Q: The target is a nucleotidyl transferase AbiEii/AbiGii toxin family protein from Paenibacillaceae, possibly one domain of it.

Target sequence: MSEIRNIPASVAERLKNIAKQSGKAFDLLLLLYFQERFLYRLSISEFREKFVLKGGLFLFSLTQFKARPTKDIDFLARQIANDIEYIKTAFEKICNLPIEEDGVHFDATGITAERIKEDADYEGIRIKIPSLLGRMRKVLQLDIGFGDVIVPKPQIIDYPVLLNMEAPSIQAYSTE

Starting minibinder: MLKEIQEKIQEALELMDKDQFDDDAYAALKKLKALEKRYKEGNEEEKEKVKKEYEEVDKEYFQ

Here is the predicted structure of the unmutated complex.
């Protein structure tokens, strides 16, 4: 069934071409690609409705790559326990989805989870994910908030893609 | 000890993020994650072995 192909190398070359044509640094495009492909896995996972995209990366998606992206992916967690091991396990499952077509490997064995101060009443969780494209590596950072104030109805967005791949269809927080 | 291993894991992650080709930082991360697991799950004898191995990893990758 399968043919021999080097998808990570093909993706890397395509991202390098975008860097040349756009004048953007390759390191930035690699980060953007990992963020996009992680959001895709979330979008097809059992956790799609549990994590709502917010913050700078949501604003970046609205501007179609014009705004400067942040390093962090910020989520609001909904209807899921504020339990660091349970949340870590959820992201391990997302990372282990068998997706081959984008060349990305998210190394679930390297995931870290730590508490972070979110507001006066409770703490959020910071997840870091080793992310690989062949031999190239970045670390994704996800900050998970549990401040469950009455949140405006989330909207579903198609997150912009760099390489004509299926767009992530994810829940995002309305501005304000 | 566990906190120290966890702090070194964060240092390895920072090094990986700074240099996308840093094979040593990724190798260190994987070794430290294994040590963290053994420390959390092991008895006192295993914890002592982990402490010694951690010192070797720290010396090899971070000094």
């Amino acid at each position: 069934m399968s043919e021999i192909r080097n998808i990570p190398a093909s993706v890397a070359e395509r991202l390098k071409n975008i860097a040349k044509q756009s004048g953007k640094a390759f390191d930035l495009l690699l980060l953007l690609y990992f963020q996009e492909r992680f959001l895709y896995r979330l979008s097809i996972s059992e956790f799609r409705e549990k994590f709502v995209l917010k913050g700078g990366l949501f604003l970046f998606s609205l501007t179609q790559f014009k705004a400067r992206p942040t390093k962090d992916i910020d989520f609001l967690a909904r209807q899921i326990a504020n339990d660091i091991e349970y949340i870590k396990t959820a992201f391990e499952k997302i990372c282990n989805l068998p997706i081959e077509e984008d060349g990305v490997h998210f190394d679930a064995t390297g995931i870290t989870a730590e508490r972070i101060k979110e507001d006066a009443d409770y703490e959020g969780i910071r997840i870091k994910i080793p992310s690989l494209l062949g031999r190239m590596r970045k670390v994704l950072q996800l900050d998970i908030g549990f401040g469950d104030v009455i949140v405006p109805k989330p909207q579903i967005i198609d997150y912009p893609v760099l390489l004509n791949m299926e767009a992530p269809s994810i829940q995002a927080y309305s501005t304000e | 000890m566990l906190k120290e291993i966890q702090e070194k894991i964060q240092e390895a992650l920072e090094l990986m993020d700074k240099d996308q080709f840093d094979d040593d930082a990724y190798a260190a991360l994987k070794k430290l994650k294994a040590l963290e697991k053994r420390y959390k799950e092991g008895n006192e004898e295993e914890k002592e072995k982990v402490k010694k191995e951690y010192e070797e990893v720290d010396k090899e990758y971070f000094q």

A: Every structure and every statement about binding here is computed rather than measured.

Q: What does Y26R/K33R do to the binder?

A: It is predicted to be severely damaging, leaving no reliable binding mode. In the starting design, Y26 hydrogen-bonds to target D107 and lies against L132 and R137, while K33 hydrogen-bonds to the backbone of target I111. Arginine at 26 may clash electrostatically with target R137, but either change could be responsible.

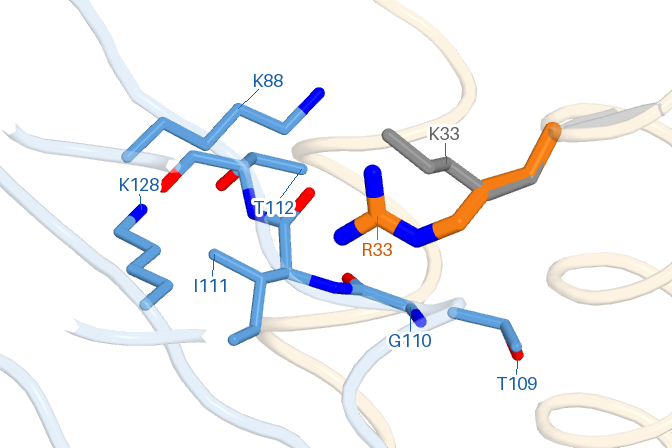
K33R overlaid on the starting pose near target K88, G110 and I111, with the old side chain gray, the new one orange and target residues blue. Throughout, dashed lines are the polar contacts of just the one model drawn; the description keeps to bonds found in a majority of the models.

Q: What about Q20N/K30W?

A: Predicted binding is greatly reduced, and the binder cannot be placed with confidence. Loop residue Q20 pairs backbone to backbone with target R137, and K30 in helix 2 forms a salt bridge with target D107. Tryptophan cannot supply that charge, though the shorter asparagine may also contribute.

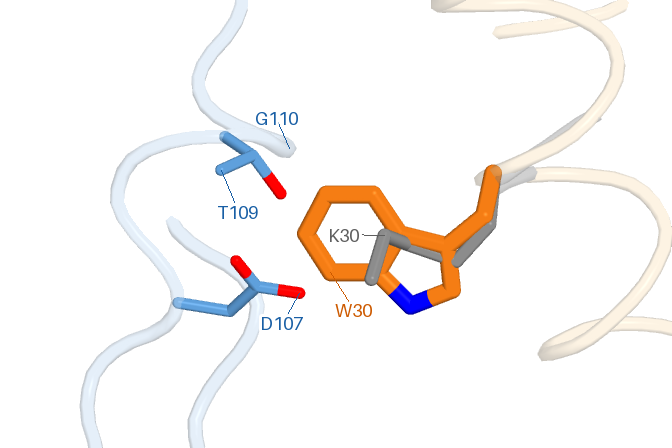
K30W overlaid on the starting pose near target D107, T109 and G110.

Q: And Q20P/K30S?

A: This comes out far behind in the prediction, with no dependable pose. Serine also removes the charge facing target D107, a possible common cause with the previous step. The effect of proline cannot be separated out.

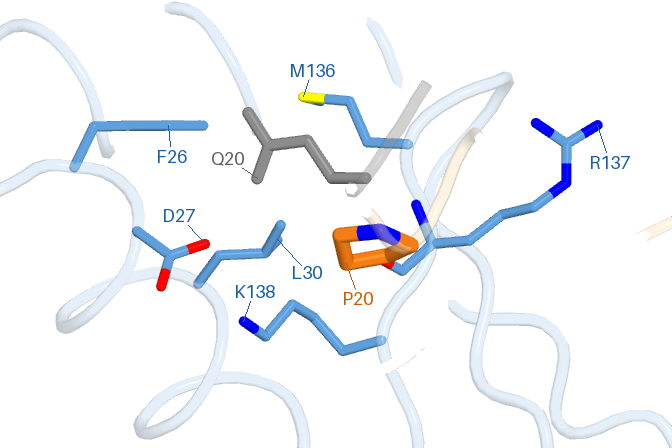
Q20P overlaid on the starting pose near target L30, M136 and R137.

Q: How does Q10R/K30Q fare?

A: It is predicted to be deleterious. In helix 1, Q10 hydrogen-bonds to target T112 and K128, whereas R10 forms a salt bridge with target E114 instead. Q30 only grazes target D107. Each replacement of K30 has accompanied a setback, suggesting that its salt bridge matters, although none is isolated.

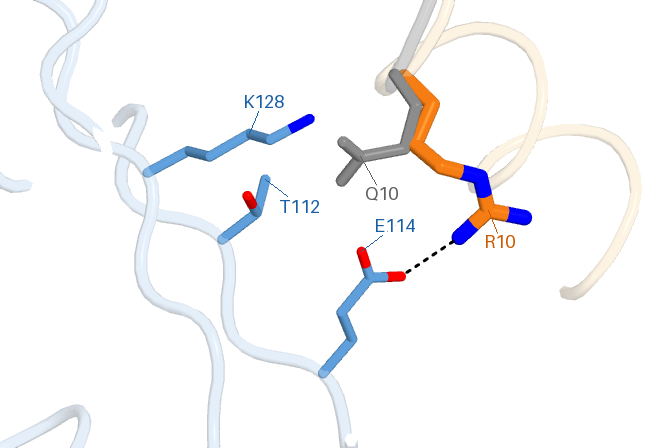
Q10R beside target T112, E114 and K128.

Q: What happens with Q10E/D17I?

A: Predicted binding drops sharply, and no trustworthy complex emerges. Binder D17 makes salt bridges with target K71 and K138 and a hydrogen bond to the V139 backbone, none of which an isoleucine side chain can form. Glutamate also lacks the donor group of Q10. The starting design remains the current lead.

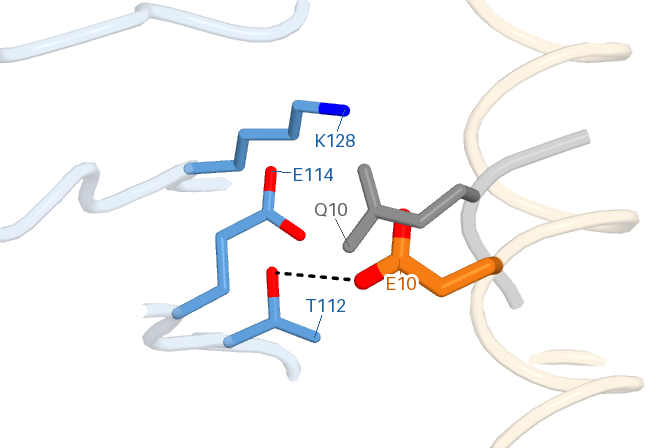
Q10E beside target T112, E114 and K128.

Q: What does L13M/D17N do?

A: It is predicted to be beneficial and becomes the current lead. M13 keeps leucine's contacts with target T112, K128 and V139 and reaches P130 too, which binder M16 stops touching. N17 gives up the salt bridges but retains the hydrogen bond to target V139, so the charge appears dispensable. Flexible methionine may fit this surface better, though the credit belongs to the pair.

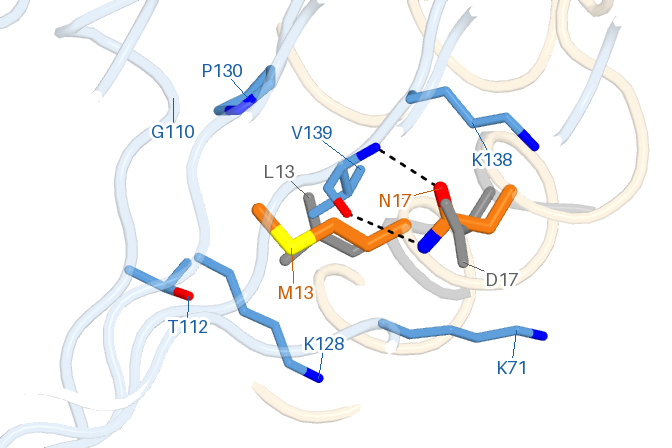
L13M/D17N beside target T112, K128, P130 and V139.

Q: How about N17Q/D22R?

A: The pair is predicted to be highly damaging, with no credible placement. Glutamine may be too long to preserve the hydrogen bond from N17 to target V139. Binder D22 only brushes target R137, but arginine there could bring repulsion.

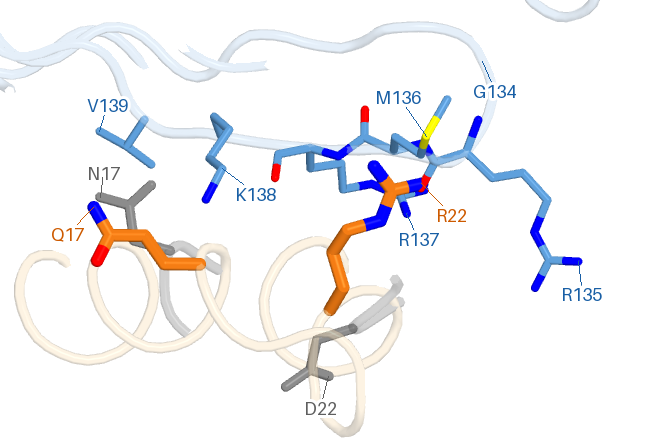
N17Q/D22R overlaid on the current lead's pose near target R137, K138 and V139.

Q: What about Q20P/F21Y?

A: This comes out ahead in the prediction and is carried forward. P20 keeps the backbone bond to target R137 and rests against M136 and R137, losing the contact Q20 has with target L30 in the previous lead. Y21 lies on target M136 as phenylalanine does, and binder N17 gains a backbone hydrogen bond involving target K138. Proline may steady the loop. Its earlier setback might therefore reflect K30S, although the surrounding sequence also differs.

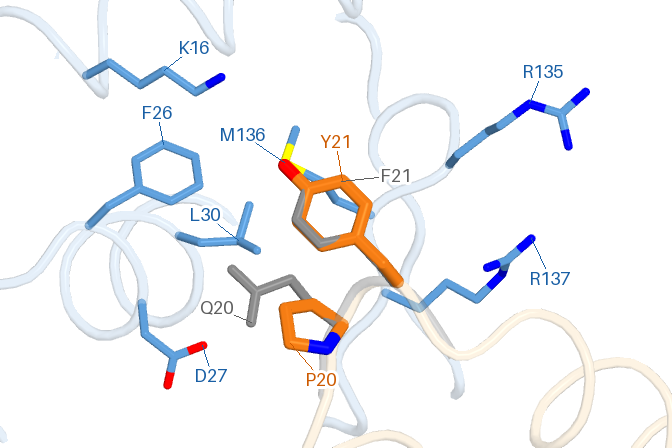
Q20P/F21Y beside target L30, M136 and R137.

Q: And P20D/Y21I?

A: Predicted binding is reduced. D20 retains the backbone bond and gains a salt bridge with target K138, but loses proline's packing and sits near the negative target D27. I21 touches target R135 as well as M136. Repulsion from D27 is a plausible cause, though isoleucine may share the blame.

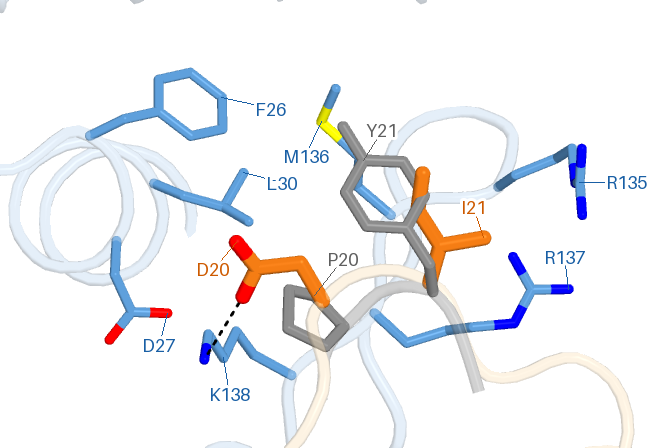
P20D/Y21I beside target D27, M136 and K138.

Q: What does Y21M do alone?

A: It is predicted to be neutral, so tyrosine stays. Methionine still covers target M136 and adds contact with R135, which suggests that an aromatic ring is not essential here.

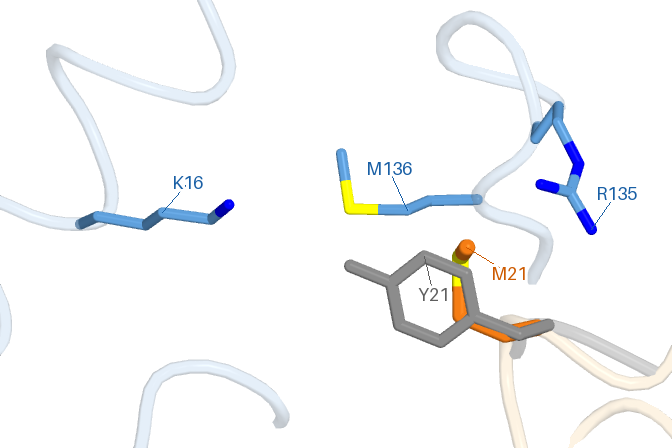
Y21M beside target K16, R135 and M136.

Q: And P20M alone?

A: Predicted binding is improved, making this the current lead. M20 keeps the backbone bond to target R137 and the M136 contact, and extends to target F26, D27 and L30. Binder N17 loses its bond with target K138. The long, nonpolar side chain probably helps by covering a largely hydrophobic patch beyond proline's reach.

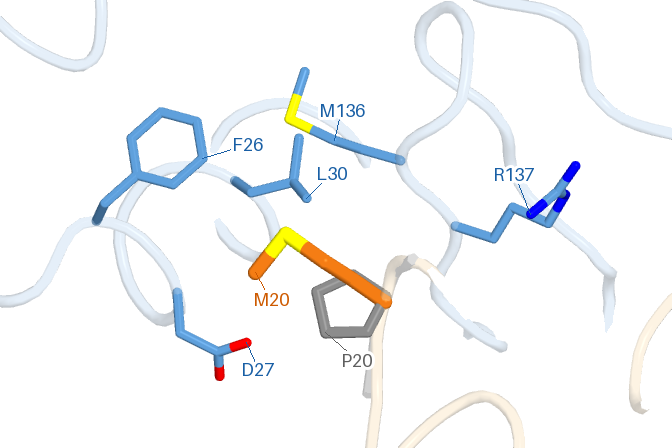
P20M beside target F26, D27, L30 and M136.

Q: How does I9V fare?

A: Predicted binding is essentially unchanged, and I9 is kept. Both side chains only skim target T112, so removing a carbon presumably costs little.

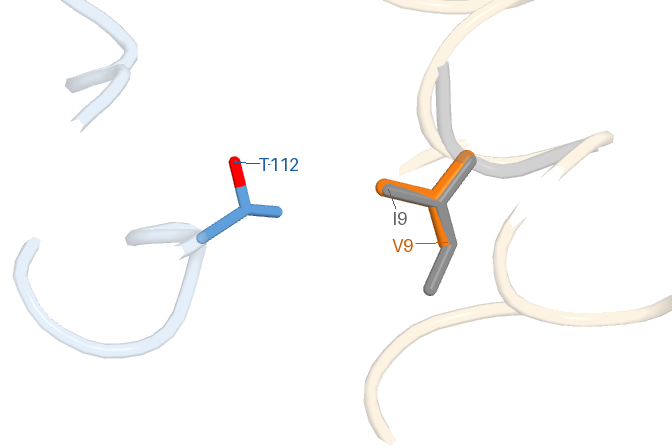
I9V beside target T112.

Q: What happens with M20R?

A: It is predicted to be tolerated, without displacing methionine. R20 still lies along target F26, D27 and M136 and keeps the backbone bond. It loses target L30 but forms a salt bridge with D27, and binder N17 regains its bond with target K138. These gains and losses seem to balance.

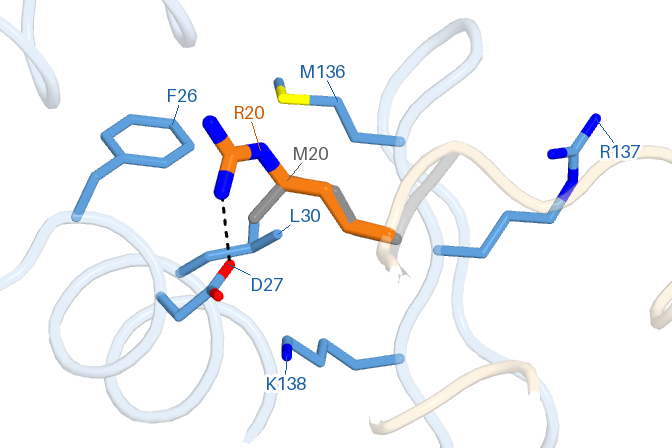
M20R beside target F26, D27, L30 and M136.

Q: What about E14D?

A: The prediction is about level, and E14 stays. Neither acid makes lasting contact with the target from this spot in helix 1.

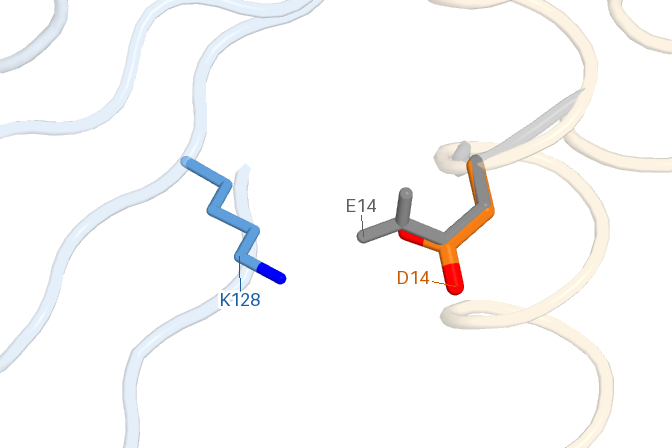
E14D near target K128.

Q: And M16V/Y26F?

A: This is predicted to be strongly deleterious, leaving the pose unresolved. M16 lies against target R137 and V139, which the short, branched valine may not reach. Phenylalanine lacks the hydroxyl with which Y26 bonds to target D107. Either loss could matter.

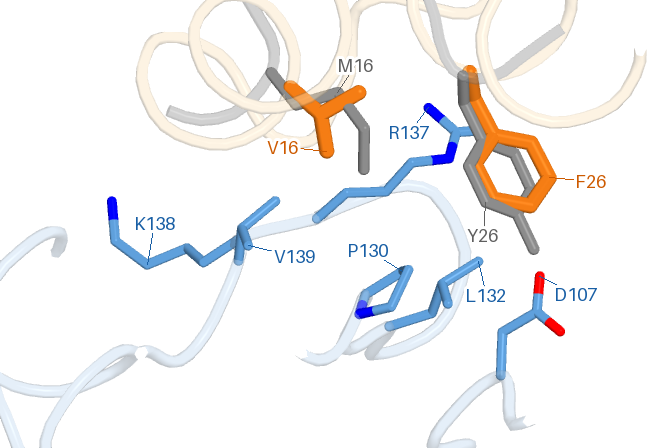
M16V/Y26F overlaid on the current lead's pose near target D107, L132, R137 and V139.

Q: What does Y21F/Y26R do?

A: It falls far behind in the prediction, without a convincing complex. F21 is compatible with the interface in earlier designs, so suspicion falls mainly on R26. It removes the ring lying against target L132 and R137 and brings a positive charge near the latter.

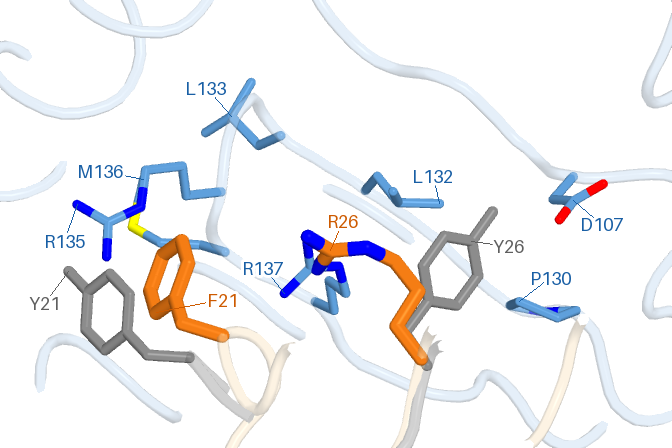
Y21F/Y26R overlaid on the current lead's pose near target D107, L132, M136 and R137.

Q: How does D23H/L29V fare?

A: Predicted binding is drastically reduced, and the binder's position becomes uncertain. Histidine cannot reproduce the salt bridge from D23 to target R137, and valine may fall short of target P130, which L29 touches. Their separate effects are unknown.

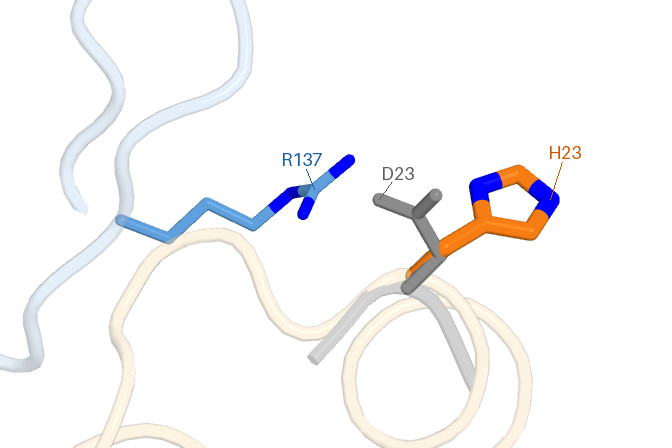
D23H overlaid on the current lead's pose beside target R137.

Q: Which design is best overall?

A: The one carrying L13M/D17N/Q20M/F21Y, which has a confidently modelled interface and comes out far ahead of the start in the prediction.

Final sequence: MLKEIQEKIQEAMELMNKDMYDDDAYAALKKLKALEKRYKEGNEEEKEKVKKEYEEVDKEYFQ

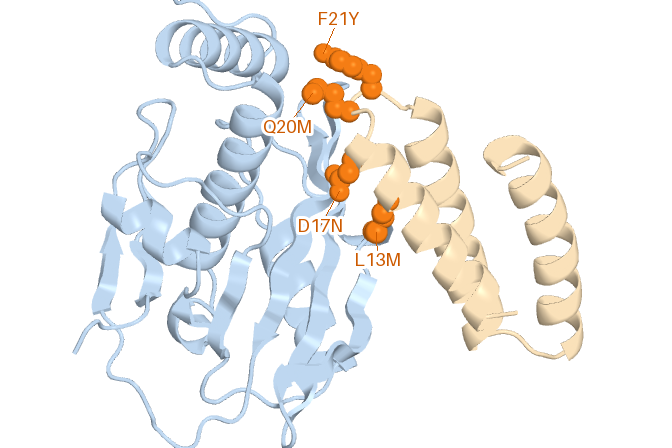
The final complex, with the target pale blue, the binder pale orange and side chains that differ from the start as orange spheres.

Q: What does this target want from a binder?

A: The predictions favor nonpolar cover over target P130, M136 and V139, supplied by binder M13, M16, Y21 and L29. Position 21 accepts methionine as well as tyrosine. The clearest preference is at binder position 20: a long side chain, methionine or arginine, reaching target F26 and D27 while its backbone pairs with R137.

Around that core, the predictions favor keeping polar partners. Binder Q10 bonds to target T112 and K128, N17 to the V139 backbone, and K33 to the I111 backbone. Binder D23 offers a negative charge to target R137, while Y26 and K30 offer a hydroxyl and a positive charge to target D107. Binder positions 9 and 14 tolerate conservative changes.

The predictions argue against replacing Y26 or K30, putting an acid near target D27, using isoleucine or glutamine at 17, and shortening M16 or L29. These cautions all come from paired changes, so the blame on any single residue remains an inference.